An aspartate ends the chain of our target, a transcriptional regulator from Gallaecimonas (possibly just one domain of it). It marks one edge of a site that also takes in an acid-rich helix and the loop that follows. The binder is an antibody Fv. Structures and effects on binding are all a prediction model's estimates, not measurements.

Target sequence: MNQSLQFLDAAVFDEASGSIRLDATFNGWRIPCYFHASWFDESQLLAAQADDLINREQLRMEDVIEEALAAEALDVQGELHFD

Starting binder: VH: EVQLQQSGAELVKPGASVKLSCTASGFTITYHGIHWVKQRPEQGLEWIGRIYPINGTIKYDPKFQGKATITADTSSNTAYLQLSSLTSEDTAVYYCARLHGRTYWGQGTTLTVSS VL: DIVLTQSQKFMSTSVGDRVSVTCKASQNINNKLAWYQQKPGQSPKALIYSASRRHSGVPDRFTGSGSGTDFTLTISNVQSEDLAEYFCQQYYSDILTFGGGTKLEIK

A model of the two together, with the target as the first chain:
Amino acid sequence: MNQSLQFLDAAVFDEASGSIRLDATFNGWRIPCYFHASWFDESQLLAAQADDLINREQLRMEDVIEEALAAEALDVQGELHFD
Amino acid sequence: EVQLQQSGAELVKPGASVKLSCTASGFTITYHGIHWVKQRPEQGLEWIGRIYPINGTIKYDPKFQGKATITADTSSNTAYLQLSSLTSEDTAVYYCARLHGRTYWGQGTTLTVSS
Amino acid sequence: DIVLTQSQKFMSTSVGDRVSVTCKASQNINNKLAWYQQKPGQSPKALIYSASRRHSGVPDRFTGSGSGTDFTLTISNVQSEDLAEYFCQQYYSDILTFGGGTKLEIK
Repeated sequence: MNQSLQFLDAAVFDEASGSIRLDATFNGWRIPCYFHASWFDESQLLAAQADDLINREQLRMEDVIEEALAAEALDVQGELHFD
Repeated sequence: EVQLQQSGAELVKPGASVKLSCTASGFTITYHGIHWVKQRPEQGLEWIGRIYPINGTIKYDPKFQGKATITADTSSNTAYLQLSSLTSEDTAVYYCARLHGRTYWGQGTTLTVSS
Repeated sequence: DIVLTQSQKFMSTSVGDRVSVTCKASQNINNKLAWYQQKPGQSPKALIYSASRRHSGVPDRFTGSGSGTDFTLTISNVQSEDLAEYFCQQYYSDILTFGGGTKLEIK
């Protein structure tokens, strides 16, 4: 199931969107995936808290990305968003 | 706070159809898989299917193909489960859920199919 | 379909005990297993994801272990509020399936 899905880059705080970004590589395509503050039960995300959130949550983030990609549930920009 | 609020209990006759609703608050269903699950005391939990409202993709367990129709209305943040040609085997509690990752279940809707 | 077997339908224990609920998958599902708790008259509540990771707010006396085909939910220092039915659920396949459940009684 997971042979076509890789997470080659680390999750990072994305300053432009104020979210945590974790890019997937799926069937050779890079898929930007954004996790917004409410996904973490926060009203907003700060760069200083990002590493701790990523360390605690990355397996859940990967799980929801994998499920959405298997269902081909990309938005019109070819991205995933989670709130 | 995240909630999935389901419609009220239904008492229906065999052969009828019913449409159950599940309205989310605290998140936008557009971005998430919304699942439907049937529970009977002797059969446990049975997954019916899931919709991703962002583009409308749906997966059903083959056992429910032709019985269940899952839809969503993103403007009302609501998912629906329609069950057709009801029989006594459809008597159950039906849950909607957002599963895996951050997991939330609705309170359940009791459907009773009785002559 | 991937069949999940919980061989114990009922288990009885006492406050302070340690119990283990088992779940066996009909094929390798890697770590794609969740555990749920359901108290009478309530919706299921998520306990464990990825076989061993606790959801937020779940007490650390709940521990998930295993991978592949054999999985265990261990409840240490059992409390009276742990009276519930426990289900495993796999998400390796795009068709989700649940175990038959294990009812835990507290003496």

Heavy- and light-chain residues carry the prefixes H: and L:, and unprefixed residues belong to the target. Numbering is sequential along each chain rather than by an antibody scheme. Each step is made on, and compared with, the best design so far, called the parent sequence.

## Step 1: H:Y52D and H:G101E

Flagging H:Y52D in CDR-H2 with H:G101E in CDR-H3: probably far looser than the parent sequence. In the parent, H:Y52 lies against A68, A71 and A73 and hydrogen-bonds to the A68 backbone, while H:G101 only grazes W39, R60 and V64. The variant has no reliable pose, so its contacts cannot be read. Trading a ring for a charge on an alanine patch could be costly, as could filling the space beside the glycine. We discard the pair.

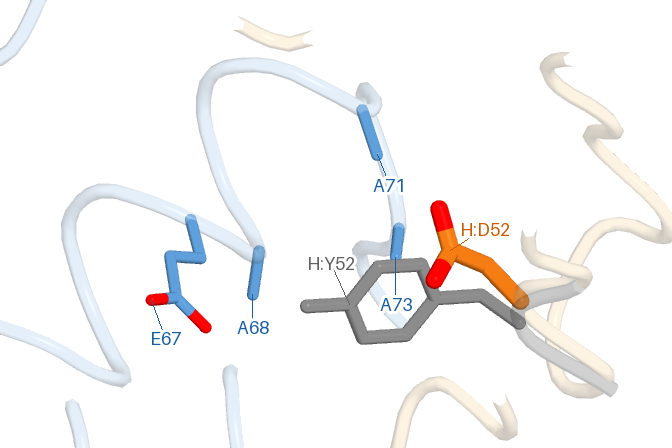
H:Y52D near E67, A68, A71 and A73, with the variant laid onto the parent's pose, the old side chain gray, the new one orange and target residues blue. Only one of the repeated predictions is pictured each time, with dashes for its possible hydrogen bonds; the text follows the consensus of the predictions, so the two can differ.

## Step 2: H:Y52L and H:I54L

H:Y52L and H:I54L, both within CDR-H2, are predicted to strongly disfavor binding. The parent's H:I54 rests on A73 and D75, next to the alanines covered by H:Y52. Again the model cannot place the variant with confidence. Both leucines are hydrophobic, so the tyrosine's flat ring and hydroxyl, or the isoleucine's branching, may matter more than greasiness alone. The parent stays.

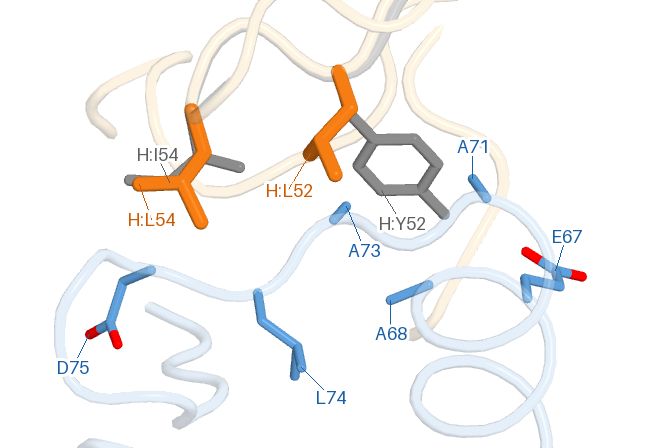
H:Y52L and H:I54L laid onto the parent's pose, with E67, A68, A71, A73, L74 and D75.

## Step 3: H:Y31W and H:T57N

Carrying H:Y31W in CDR-H1 and H:T57N in CDR-H2, the modelled complex appears more stable than the parent's. H:Y31 reaches only H81, whereas the broader tryptophan spreads over H36, H81, F82 and D83. H:T57 hydrogen-bonds to the A71 backbone; the asparagine sits against A71, and nearby H:N55 picks up a bond to that backbone. H:Y52 loses its bond to A68, and L:Y91 its packing on D63. Wider coverage of the target's last strand may help, but the credit cannot be divided. Both substitutions enter the parent sequence.

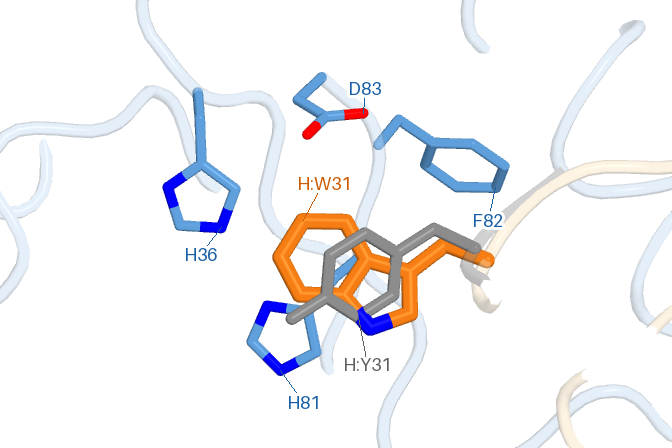
H:Y31W beside H36, H81, F82 and D83.

## Step 4: L:Y92D and L:D94T

Under the L:Y92D and L:D94T variant of CDR-L3, interaction with the target is expected to be favored. Neither the old nor the new residue at L:92 makes a lasting contact, and L:94 merely brushes A70 in both forms, so their own contacts do not explain the gain. Elsewhere, H:H35 and H:Y52 gain hydrogen bonds to E67, and H:Y52 recovers its bond to the A68 backbone. The bonds from the H:G101 backbone to R60 and from L:S50 to D63 disappear. The benefit may be an indirect shift in fit. Both are carried forward.

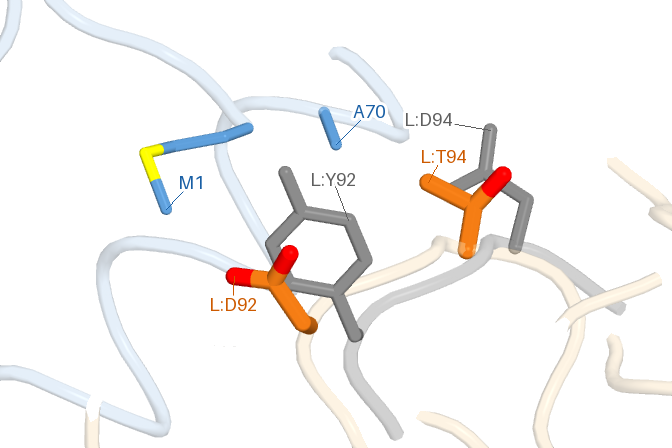
L:D94T and L:Y92D, shown with M1 and A70.

## Step 5: L:S50P and L:S56R

For the L:S50P and L:S56R variant of CDR-L2, predicted binding persists roughly unchanged. Both serines sit at the fringe, L:S50 near L59 and D63, and L:S56 near R56 and R60. The proline now leans on L59, the arginine forms a salt bridge with D41, and neighboring light-chain backbone groups bond to R60. However, H:H35 and H:Y52 lose their hold on E67, which may cancel those gains. Neither substitution is kept.

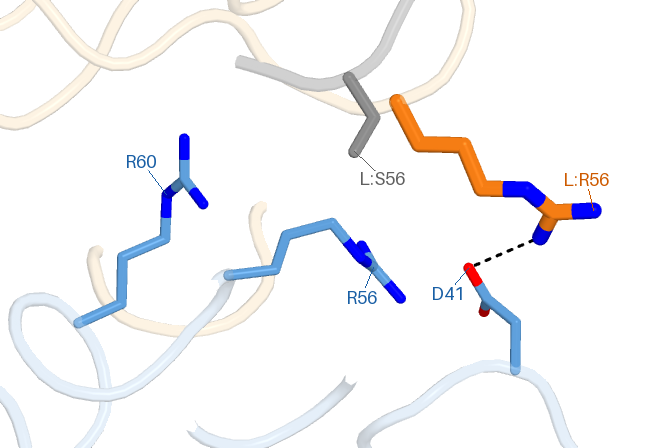
L:S56R with D41, R56 and R60.

## Step 6: H:H100P

Entry for the H:H100P variant, in CDR-H3. Predicted verdict: improved binder. The histidine touches V64 and E67 and hydrogen-bonds to the latter. Proline gives up that bond but nestles against D63, V64 and E67, and H:R102 gains packing against E57. A compact ring seems to suit this face of the helix and may also stiffen the loop, while H:H35 and H:Y52 still supply polar partners for E67. The proline joins the parent sequence.

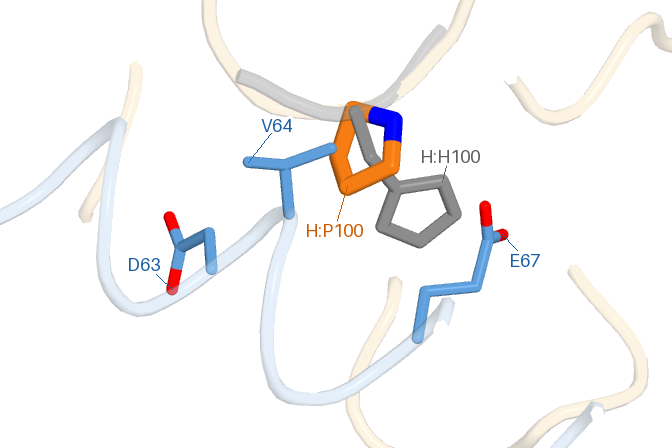
H:H100P against D63, V64 and E67.

## Step 7: H:G101M and L:Y49E

Flagging H:G101M in CDR-H3 with framework substitution L:Y49E: probably much looser than the parent sequence. Methionine presses on R60, D63 and V64, where glycine scarcely meets the helix. L:Y49, which lies against R60, becomes a glutamate that pairs with it by charge. These look like gains, yet H:Y52 loses its bonds to E67 and A68, and H:P100 slips off D63. Added bulk may wedge the surfaces apart, though losing the tyrosine ring could also contribute. We drop both.

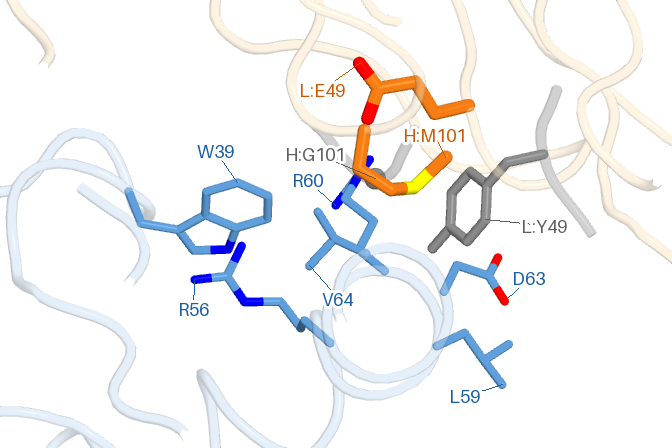
H:G101M and L:Y49E among W39, R56, L59, R60, D63 and V64.

## Step 8: H:R102E and L:H55Y

H:R102E within CDR-H3, together with L:H55Y in CDR-L2, is modelled as sharply disfavoring binding. H:R102 forms salt bridges with D41 and E57, bonds to the W39 backbone, and lies along W39, F40, E57 and R60, despite sharing the charge of R60. Glutamate retains only a salt bridge to R60. At L:55, a hydrogen bond to R60 gives way to packing, and H:P100 also leaves D63 and V64. Dismantling the arginine's network is the likelier cause, although it is not tested alone. The parent stands.

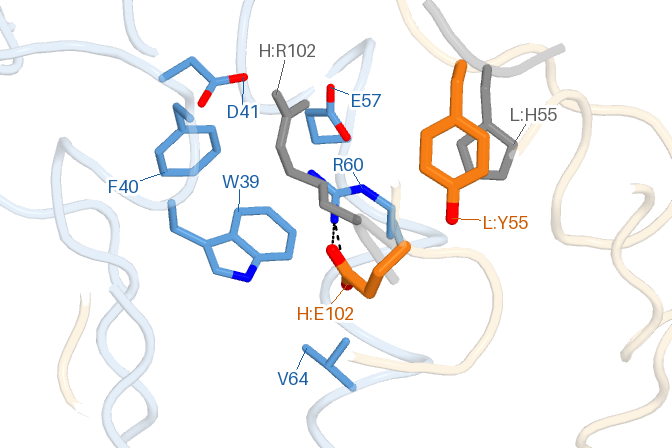
H:R102E and L:H55Y with W39, F40, D41, E57, R60 and V64.

## Step 9: H:W31Q and H:H35N

Carrying H:W31Q and H:H35N in CDR-H1, the predicted complex appears about as stable as the parent's. Glutamine exchanges the tryptophan's packing for hydrogen bonds to the backbone of A73, E79 and H81. H:N35 loses the histidine's bond to E67, but H:R50 moves in to form a salt bridge there. Each loss seems to find compensation, suggesting that both spots accept more than one chemistry. We leave the parent unchanged.

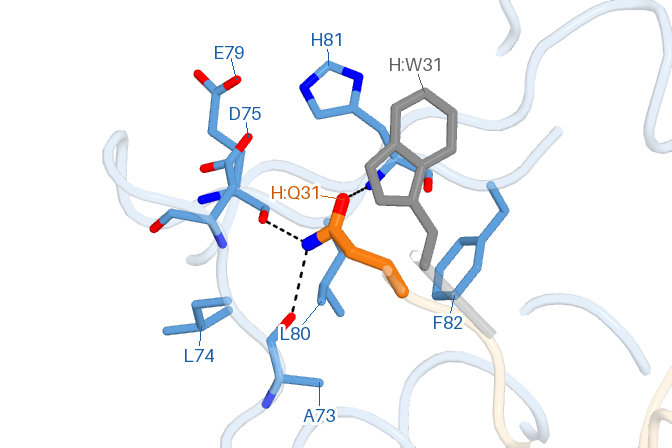
H:W31Q with A73, L74, D75, E79, L80, H81 and F82.

## Step 10: H:I54F

Under the H:I54F variant of CDR-H2, interaction with the target is expected to be heavily disfavored. Phenylalanine keeps the isoleucine's contacts with A73 and D75 and adds L74. Meanwhile, H:W31 comes away from H36, F82 and D83. The larger ring may disturb how CDR-H1 and CDR-H2 sit together on the target, at a cost the extra contact cannot repay. Isoleucine stays.

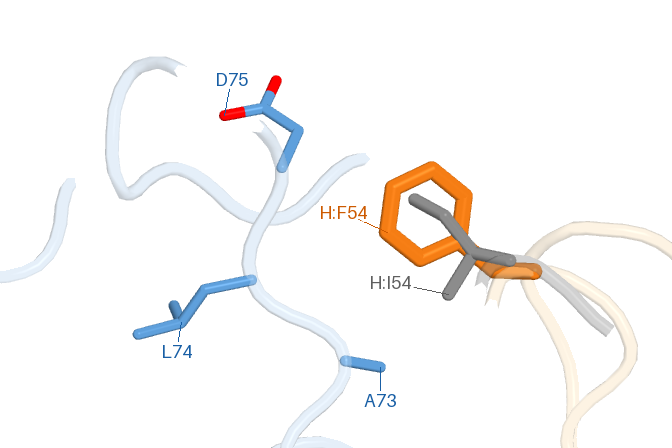
H:I54F beside A73, L74 and D75.

## Step 11: H:Y52N and H:Y104D

For the variant with H:Y52N in CDR-H2 and H:Y104D in CDR-H3, predicted binding deteriorates severely. In this parent, H:Y52 covers E67, A68, A71 and A73 and bonds to E67 and the A68 backbone. H:Y104 hardly reaches D41. No dependable pose emerges. Aspartate, leucine and asparagine at H:52 have now each accompanied this result, which implicates the missing tyrosine, though always alongside another substitution. Here, a new acid near D41 could add repulsion. Both are discarded.

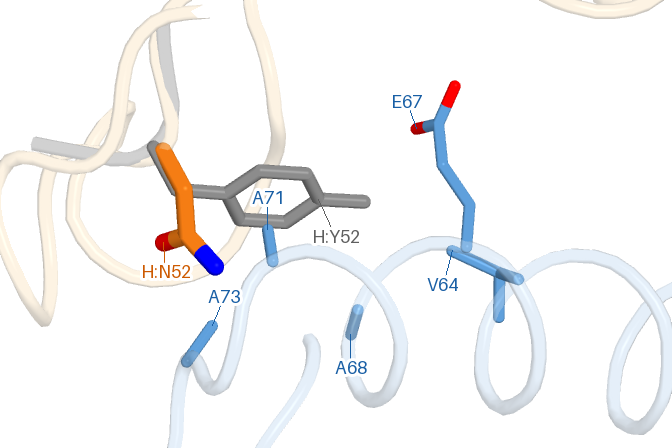
H:Y52N laid onto the parent's pose, near V64, E67, A68, A71 and A73.

## Step 12: H:W31Y

Entry for the H:W31Y variant, a reversion in CDR-H1. Predicted verdict: equivalent binder. Tyrosine touches only H81, giving up H36, F82 and D83 at no evident cost. The tryptophan's wider footprint therefore seems to be worth little in this background, which cautions against crediting it with the gain in step 3. The parent keeps H:W31.

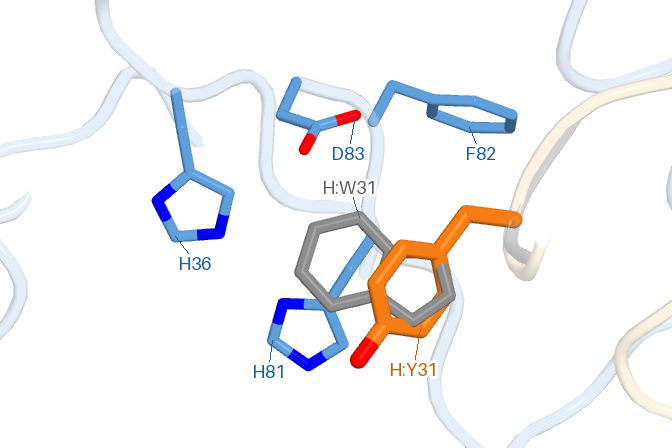
H:W31Y with H36, H81, F82 and D83.

## Step 13: H:H32Q and H:R102E

Flagging H:H32Q in CDR-H1 with H:R102E in CDR-H3: probably far looser than the parent sequence. H:H32 rests on F82 and bonds to both the backbone and side chain of D83; glutamine keeps just the backbone bond. H:T28 also loses a bond to D83, and H:W31 leaves H36 and F82. H:E102 again swaps the arginine's network for a bridge to R60. The recurrence of a large drop points to the charge reversal, although the loosened hold on D83 may share the blame. Neither is retained.

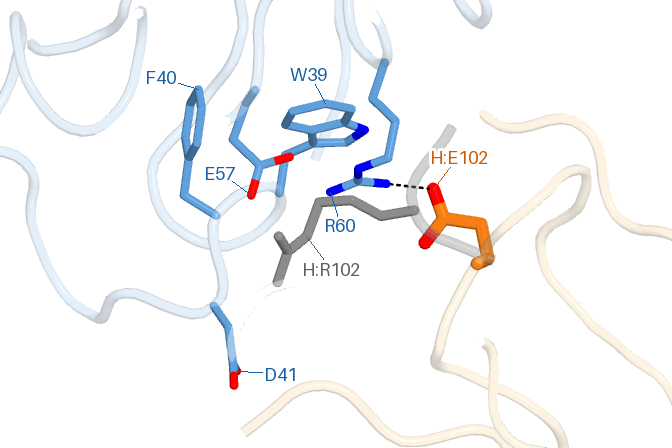
H:R102E among W39, F40, D41, E57 and R60.

## Step 14: H:F27Y and L:S50R

H:F27Y within CDR-H1 and L:S50R within CDR-L2 together have a neutral predicted influence on binding. Either ring at H:27 lies against D83. Unlike the short serine, L:R50 reaches across L59 and D63 and forms salt bridges with E62 and D63. H:W31, though, shifts from H36, F82 and D83 toward D75. The charges match well, but salt bridges at an exposed edge often barely repay the cost of shedding water. We keep the parent.

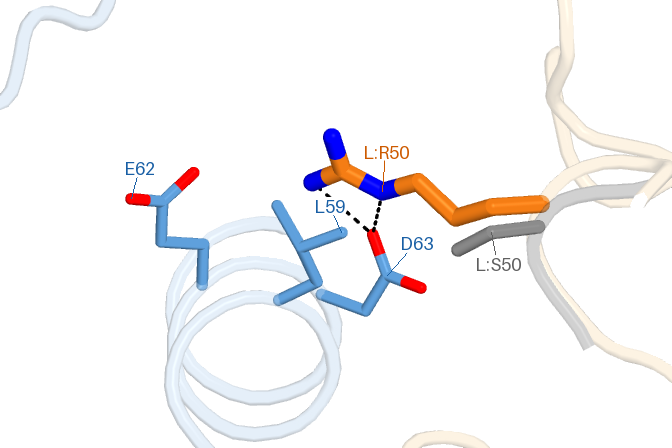
L:S50R with L59, E62 and D63.

## Step 15: H:G101K

Carrying H:G101K in CDR-H3, the modelled complex appears much less stable than the parent's. Lysine fills the gap beside R60, D63 and V64 and forms a salt bridge with E67. In exchange, H:P100 loses D63 and V64, and H:Y52 loses its bond to E67. This substitution is made alone, and it echoes the variants containing glutamate or methionine here. Whatever its charge, a long side chain probably crowds the helix, or the loop needs glycine's backbone freedom. Glycine remains.

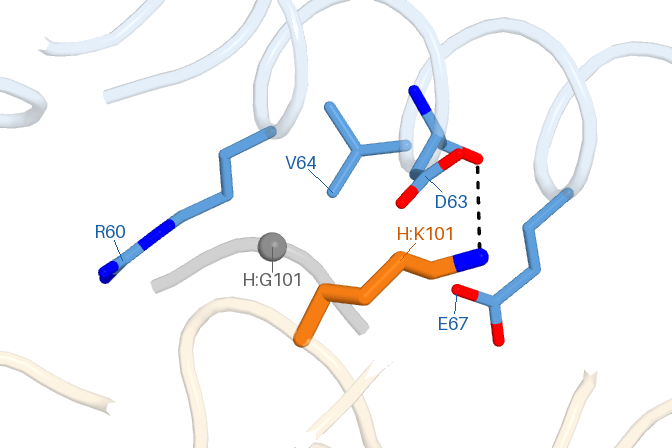
H:G101K against R60, D63, V64 and E67.

## What the target wants

The best design is the one from step 6, carrying H:Y31W, H:T57N, H:H100P, L:Y92D and L:D94T. It is predicted to bind far better than the starting antibody, with a confidently modelled interface.

Final binder: VH: EVQLQQSGAELVKPGASVKLSCTASGFTITWHGIHWVKQRPEQGLEWIGRIYPINGNIKYDPKFQGKATITADTSSNTAYLQLSSLTSEDTAVYYCARLPGRTYWGQGTTLTVSS VL: DIVLTQSQKFMSTSVGDRVSVTCKASQNINNKLAWYQQKPGQSPKALIYSASRRHSGVPDRFTGSGSGTDFTLTISNVQSEDLAEYFCQQYDSTILTFGGGTKLEIK

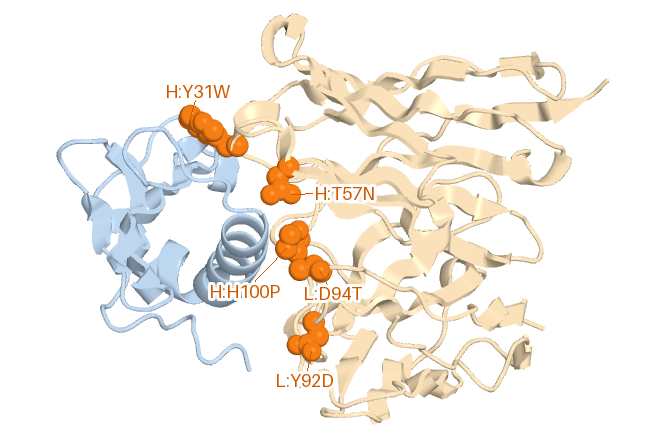
The whole final complex, with the target pale blue, the binder pale orange and side chains that differ from the start as orange spheres.

The predictions favor a close fit along the acidic helix, with compact proline at H:100 against D63, V64 and E67, and glycine at H:101. They favor arginine at H:102, reaching D41 and E57 beside W39. At the helix end, they favor tyrosine at H:52, covering the alanines and bonding to E67, with isoleucine at H:54.

Supporting contacts in the model come from H:T28, H:H32 and H:R98 around D83, from L:K32 and L:Y91 at D63, and from L:Y49 and L:H55 at R60. Positions H:31 and L:50 appear more forgiving.

The predictions argue against long side chains at H:101, an acid at H:102, phenylalanine at H:54 and loss of the H:52 tyrosine. A new salt bridge or extra packing appears to be of little use when it displaces contacts already in place.